Minibinder variants against a DinB-like domain-containing protein

A loop methionine stands out in the binding site of this DinB-like domain-containing protein, where two helices of a 93-residue minibinder meet it. All structures and binding effects described here are computed, not measured.

Target sequence: MQTTFEINQSSRNVLLQFLENHSLAELNKVPEGFANNLIWNIGHVLTAQQMLVYKLSGLPMMISDEMVETYKKGTKPEREITQEEVNELKKLLFSTLEQTKNDFANDIFDNYMEFTTGIGFTVKSAKSAMEFNNYHEGLHTGIIMQIKKFV

Starting binder sequence: MTYTKEEYHAAFDERQRAIYAEIMSESPGLPEREAQRAYVRRLLGSNFGEMSNAQLDTAADSLVRSMKETSPELYRAFRAFLDAVARNGGDAR

Folding the sequences together gives this model.
């Protein structure tokens, strides 16, 4: 799994730069023609990784129920995200990857509920969830790169 | 926050028991397939949107398969739960 984690580390470094290089107002702005904003896409990436790897394994997630309800698929920005919340997301970009690396090294993933994603790929294990997650983070990074043009 | 393997197992067990109690209280008498769907729905919540019966069945079947392979004690508890739920709703009395 070394390559999977190396790609994910690179993805998280890029996402961190978006949080550091934009003001709170820019992160919260929903540009005309878009359904969401910079901060939503980053929170969604973190939330999806936790759901795919931990929730589908029947295991507790590192993120709160409130974060899930804010960023899960089908949601949209309905309030201003605070600087304190942005700072928490910055920490989670690193800590969720470190959690996942440690948990794979400790062989904690025993059970999995198979799930067919929106692109038709069926995730069958925590390992394949982490592999799919790199694709999913790339998709949302592409969306972020378009949104940032209008903030 | 990092869990040990033992803490992950305990968290899994605790969550399963909570869901079993919720279903036994709120939906007694469910046939096995519907109890499996209710269990998966409670475990996943609204995280993955509204799941179809086919999606719930796929998730339930794969979970049962993995428990049988890796966690026989968890499977036996799940089996006992399904039997208990079905027993409470019939006219078996």
């Amino acid at each position: 799994m070394q390559t999977t984690f190396e790609i994910n580390q690179s993805s998280r470094n890029v996402l961190l730069q978006f949080l550091e290089n934009h003001s709170l107002a820019e992160l919260n702005k929903v540009p005309e023609g878009f359904a969401n904003n910079l901060i939503w896409n980053i929170g969604h990436v973190l939330t999806a990784q936790q759901m795919l790897v931990y929730k589908l394994s029947g295991l507790p997630m590192m993120i709160s129920d409130e974060m899930v309800e804010t960023y899960k698929k089908g949601t949209k920005p309905e309030r201003e995200i605070t600087q304190e919340e942005v700072n928490e997301l910055k920490k989670l970009l690193f800590s969720t990857l470190e959690q996942t690396k440690n948990d794979f090294a400790n062989d904690i993933f025993d059970n999995y509920m198979e799930f067919t994603t929106g692109i038709g790929f069926t995730v069958k294990s925590a390992k394949s969830a982490m592999e799919f997650n790199n694709y999913h983070e790339g998709l949302h990074t592409g969306i972020i790169m378009q949104i940032k043009k209008f903030v | 926050m990092t869990y040990t393997k033992e803490e992950y197992h305990a968290a899994f067990d605790e969550r399963q028991r909570a869901i079993y109690a919720e279903i036994m209280s709120e939906s007694p008498g469910l046939p096995e397939r519907e109890a499996q769907r209710a269990y998966v729905r409670r475990l996943l919540g609204s995280n993955f949107g509204e799941m179809s019966n086919a999606q719930l069945d796929t998730a339930a079947d794969s979970l049962v398969r993995s428990m049988k392979e890796t966690s026989p004690e968890l499977y036996r508890a799940f089996r006992a739960f399904l039997d208990a739920v079905a027993r409470n709703g019939g006219d078996a009395r």

That methionine, target Met113, lies against binder helices 2 and 3. Helix 1 covers target Gly58 to Pro60, the loop after helix 2 reaches target Met51 and Lys55, and helix 3 follows target Asn111 to Glu114. Each candidate makes its substitutions in the current lead, initially the starting binder, and is compared with it.

Computed for glutamine 55 to aspartate: weaker binding to the target. Neither side chain at this helix 3 position keeps a stable target contact. Binder Ser46 loses its backbone hydrogen bond to target Lys72, but nothing local explains the decline.

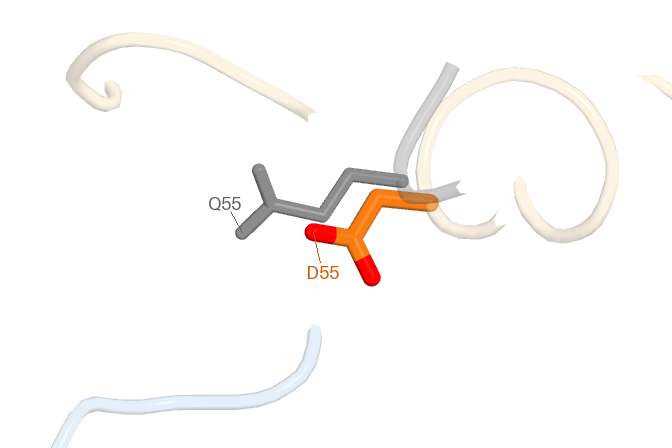
Glutamine 55 to aspartate, with the old side chain gray and the new one orange; target residues, blue in other close-ups, are too distant to appear. Only one of the repeated predictions is pictured each time, with dashes for its possible hydrogen bonds; some don't hold up in repeat predictions, and the text doesn't count them.

Per the model, binding after asparagine 47 to alanine moves upward. The loop asparagine rests against target Met51, while alanine also meets target Lys55. A methyl group may suit the nonpolar parts of those side chains better than an amide does. This candidate becomes the current lead.

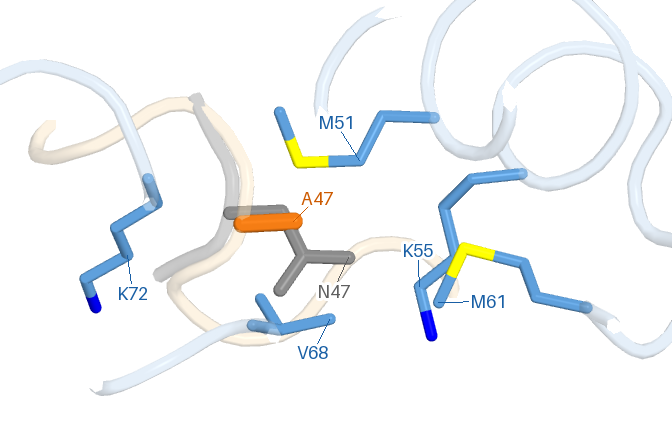
Asparagine 47 to alanine, with target Met51, Lys55, Met61, Val68 and Lys72.

Phenylalanine 12 to asparagine is predicted to be strongly affinity-lowering. The helix 1 ring lies across target Gly58 and Leu59, whereas asparagine only grazes Gly58. Glycine leaves its backbone exposed, and a broad ring probably covers that surface better than a short polar group.

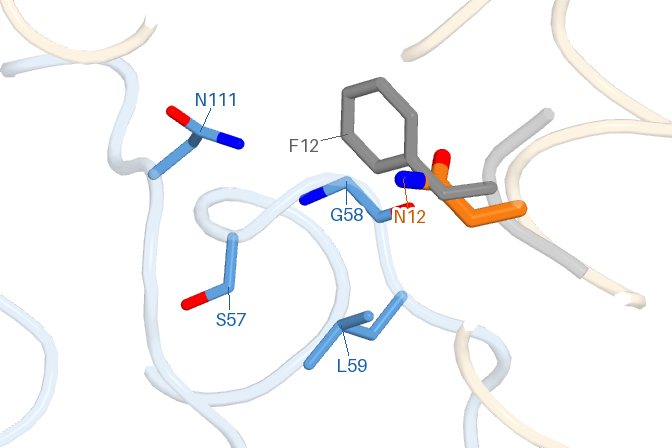
Phenylalanine 12 to asparagine, with target Ser57, Gly58, Leu59 and Asn111.

The binder is next altered by threonine 70 to tyrosine, and its modelled grip stays about as it was. This helix 3 position trades a hydrogen bond to target Asn111 for packing against target Asp110. Binder Ser71 gains a bond to Asn111 while binder His9 loses one to Asp110, so gains and losses may cancel. Threonine stays.

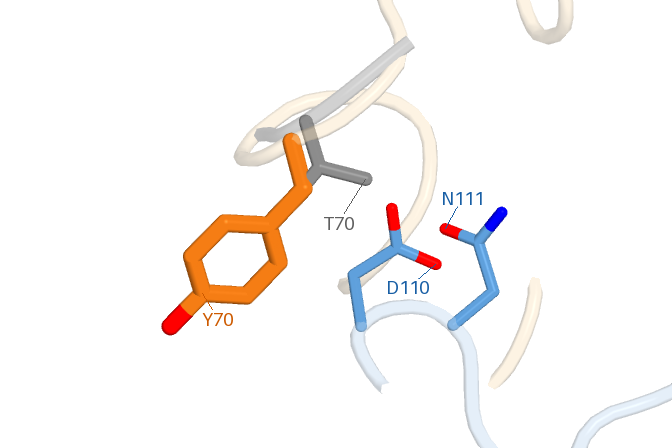
Threonine 70 to tyrosine, with target Asp110 and Asn111.

Here is the prediction for leucine 63 to tyrosine: binding is essentially flat. In helix 3, tyrosine keeps leucine's contacts with target Asn111 and Met113 and adds target Tyr112. Possibly offsetting this, binder Leu43 leaves Met113 and binder His9 loses its bond to target Asp110. The current lead is unchanged.

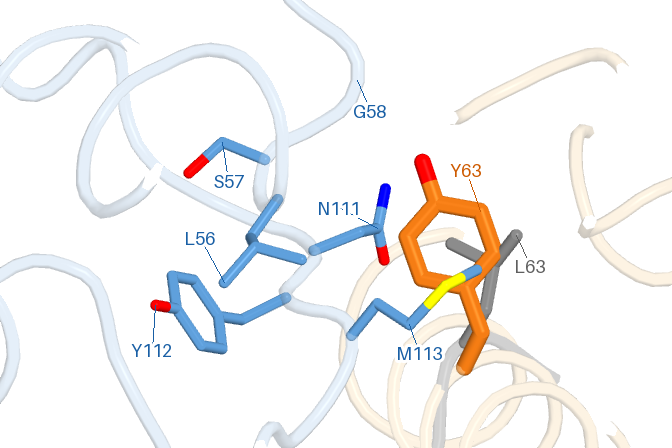
Leucine 63 to tyrosine, with target residues including Asn111, Tyr112 and Met113.

Introduce phenylalanine 12 to threonine and the expected result is a steep decline in binding. Threonine only brushes target Gly58 and Leu59, and several contacts elsewhere disappear. Like asparagine, it seems too small and polar to replace the ring.

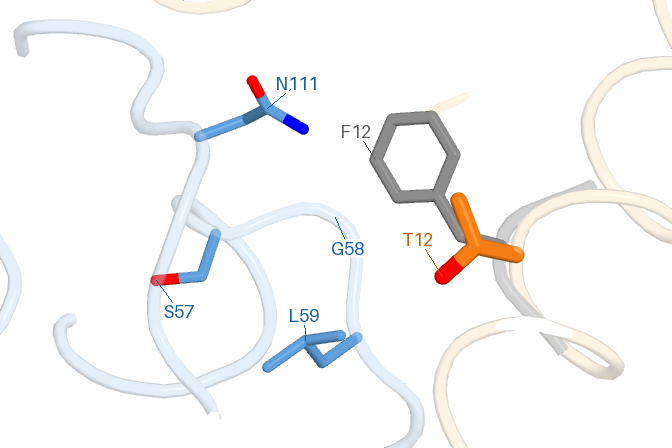
Phenylalanine 12 to threonine, with target Ser57, Gly58, Leu59 and Asn111.

Computed for tyrosine 8 to glycine with alanine 11 to proline: much weaker binding. In the current lead, tyrosine nestles among target Tyr54, Leu59, Pro60 and Ile108 and hydrogen-bonds to target Asp103, while alanine touches Pro60. The candidate cannot be placed reliably on the target. Losing the ring or destabilizing helix 1 with glycine and proline could each be responsible.

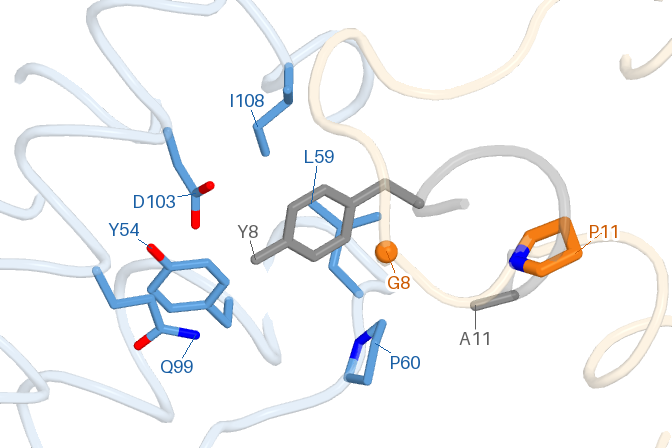
Tyrosine 8 to glycine and alanine 11 to proline, laid onto the earlier design's pose, with target residues including Tyr54, Pro60 and Asp103.

Per the model, binding after valine 40 to tyrosine with phenylalanine 48 to tryptophan moves sharply downward. The helix 2 valine only skims target Met113, while the loop phenylalanine fits among target Met51, Lys55, Leu56 and Phe115. No dependable bound structure emerges. Both replacements are bulkier, so crowding is plausible, but neither can be singled out.

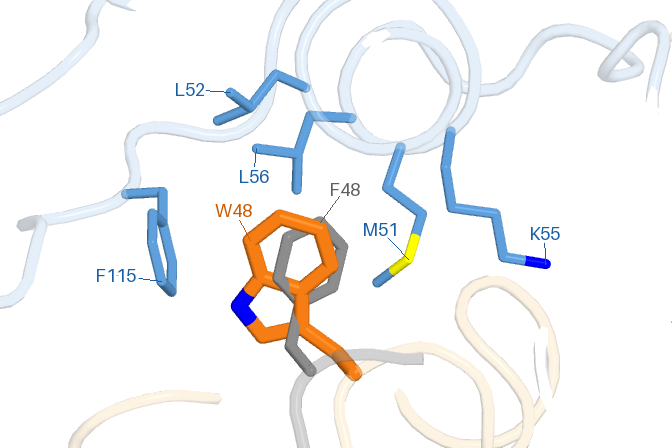
Phenylalanine 48 to tryptophan, with target Met51, Leu52, Lys55, Leu56 and Phe115.

Serine 71 to leucine is modelled as affinity-lowering. The loop serine lightly contacts target Asn111, and leucine instead leans on target Asp110. A greasy side chain may be a poor neighbor for a carboxylate that prefers water.

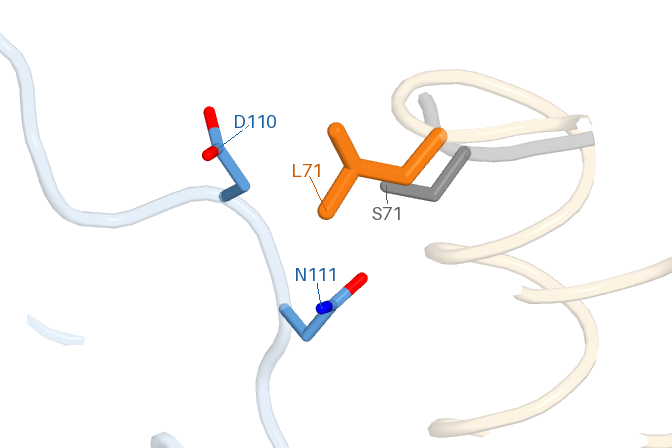
Serine 71 to leucine, with target Asp110 and Asn111.

Changing serine 66 to aspartate leaves the binder's predicted grip roughly as it was. From helix 3, both residues contact target Asn111 and hydrogen-bond to the backbone of target Tyr112. That continuity may explain the tolerance, although binder Leu43 and Thr70 lose hydrogen bonds to the target. Serine is retained.

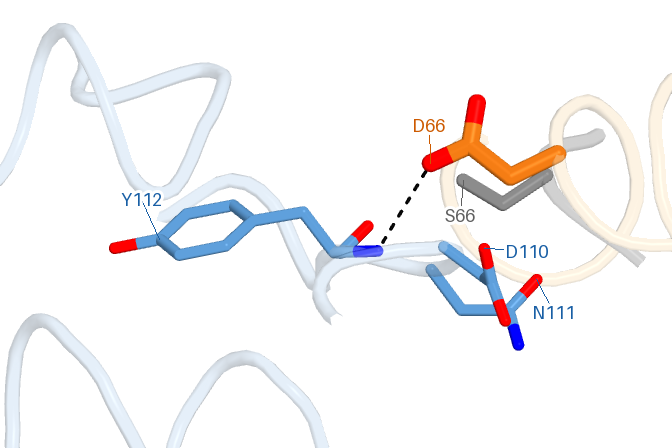
Serine 66 to aspartate, with target Asp110, Asn111 and Tyr112.

Here is the computed call for threonine 70 to asparagine: binding is up. Threonine's hydrogen bond to target Asn111 gives way to packing against target Asp110 and a bond to its backbone, while binder Ser71 picks up Asn111. Tyrosine makes a similar trade without the backbone bond, suggesting that this bond contributes. This candidate, which also carries Ala47, becomes the current lead.

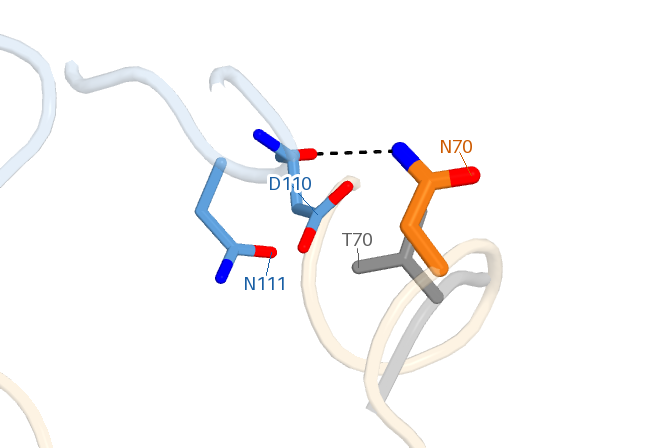
Threonine 70 to asparagine, with target Asp110 and Asn111.

Introduce alanine 59 to serine with methionine 67 to glutamine, both in helix 3, and predicted binding falls steeply. Serine stays against target Met113 and adds a hydrogen bond to the backbone of target Glu114, while glutamine preserves methionine's backbone bond to target Asn111. However, binder Phe12 leaves target Leu59, binder Leu63 leaves Met113, and binder Ser46 loses a bond to target Glu69. Added polarity at either position may unsettle the packing.

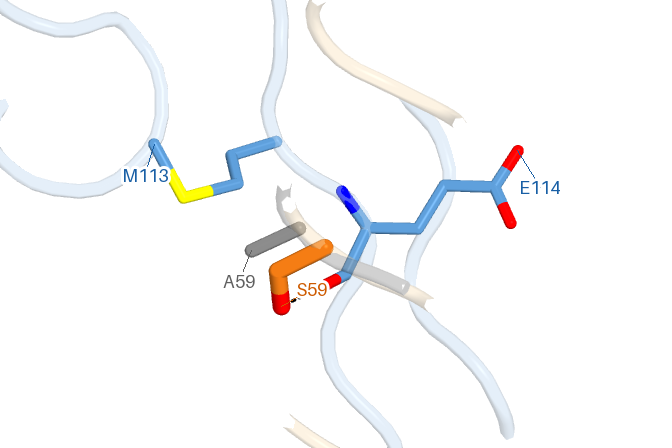
Alanine 59 to serine, with target Met113 and Glu114.

Computed for alanine 47 to serine: essentially unaltered binding. In the current lead, alanine touches target Met51, and serine touches both it and target Lys55. Small size, more than nonpolar character, may therefore be the advantage over asparagine. Alanine stays.

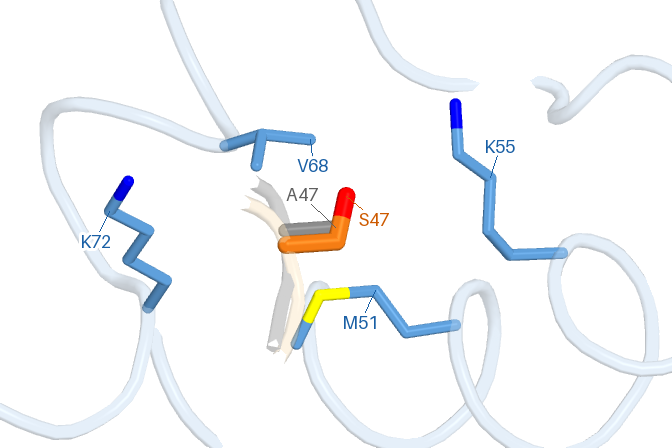
Alanine 47 to serine, with target Met51, Lys55, Val68 and Lys72.

Per the model, binding after leucine 44 to glutamine with serine 62 to isoleucine moves far downward. The helix 2 leucine bridges target Lys55, Leu56 and Met113, and the helix 3 serine bonds to the backbone of target Glu114. The candidate's placement is too uncertain to assign contacts. An amide in a hydrophobic patch, extra bulk beside Glu114, or both could be the cause.

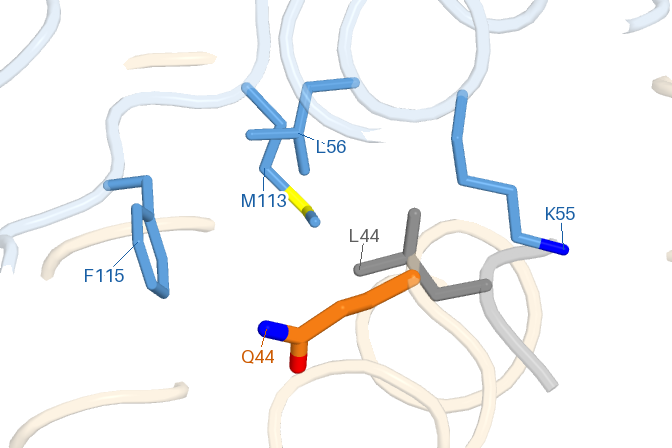
Leucine 44 to glutamine, with target Lys55, Leu56, Met113 and Phe115.

Serine 62 to glycine with leucine 63 to arginine is predicted to be affinity-enhancing. Glycine gives up serine's hydrogen bond and only grazes target Tyr112 and Glu114. Arginine keeps leucine's contact with target Met113, and its backbone bonds to that of Tyr112. Binder Ala59 gains a similar bond with Glu114, and binder Thr58 and Phe12 add packing, although binder Ala47, Met67 and Ser71 lose interactions. Together the substitutions may seat helix 3 closer to the target loop, but their separate effects are unknown. Both are kept.

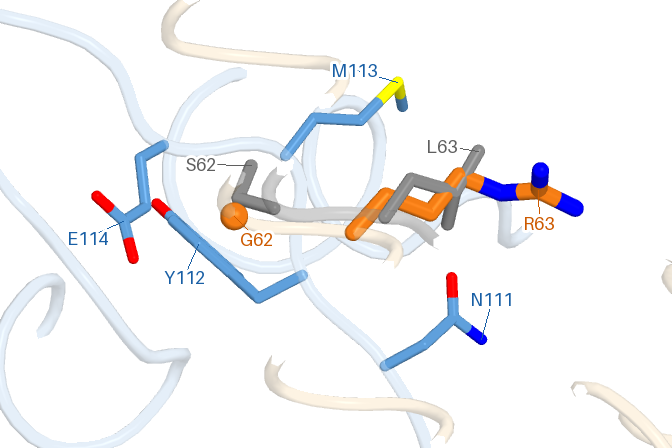
Serine 62 to glycine and leucine 63 to arginine, with target Asn111 through Glu114.

This candidate is the best overall, with far better predicted binding than the start and a confidently modelled interface. It combines asparagine 47 to alanine, serine 62 to glycine, leucine 63 to arginine and threonine 70 to asparagine.

Final binder sequence: MTYTKEEYHAAFDERQRAIYAEIMSESPGLPEREAQRAYVRRLLGSAFGEMSNAQLDTAADGRVRSMKENSPELYRAFRAFLDAVARNGGDAR

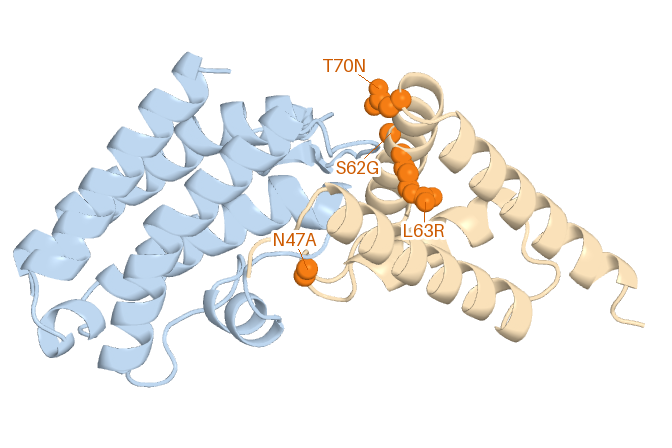
The final complex, with the target pale blue, the binder pale orange and side chains that differ from the start as orange spheres.

The predictions favor a binder that covers the target's hydrophobic patches. The clearest case is the ring of binder Phe12 over target Gly58 and Leu59. Aromatic Tyr8 and Phe48 and aliphatic Leu44 also appear to anchor the binder, though each is changed only in a pair. Around them, the predictions favor a small residue at binder position 47 and hydrogen bonds to the target backbone from Asp110 to Glu114, obtained with binder Asn70 and with Gly62 and Arg63 together.

They disfavor short polar residues at binder position 12, aspartate at 55 and leucine at 71. Less specifically, the paired substitutions caution against helix breakers at 8 and 11, larger side chains at 40 and 48, added polarity at 59 and 67, and glutamine at 44 combined with isoleucine at 62.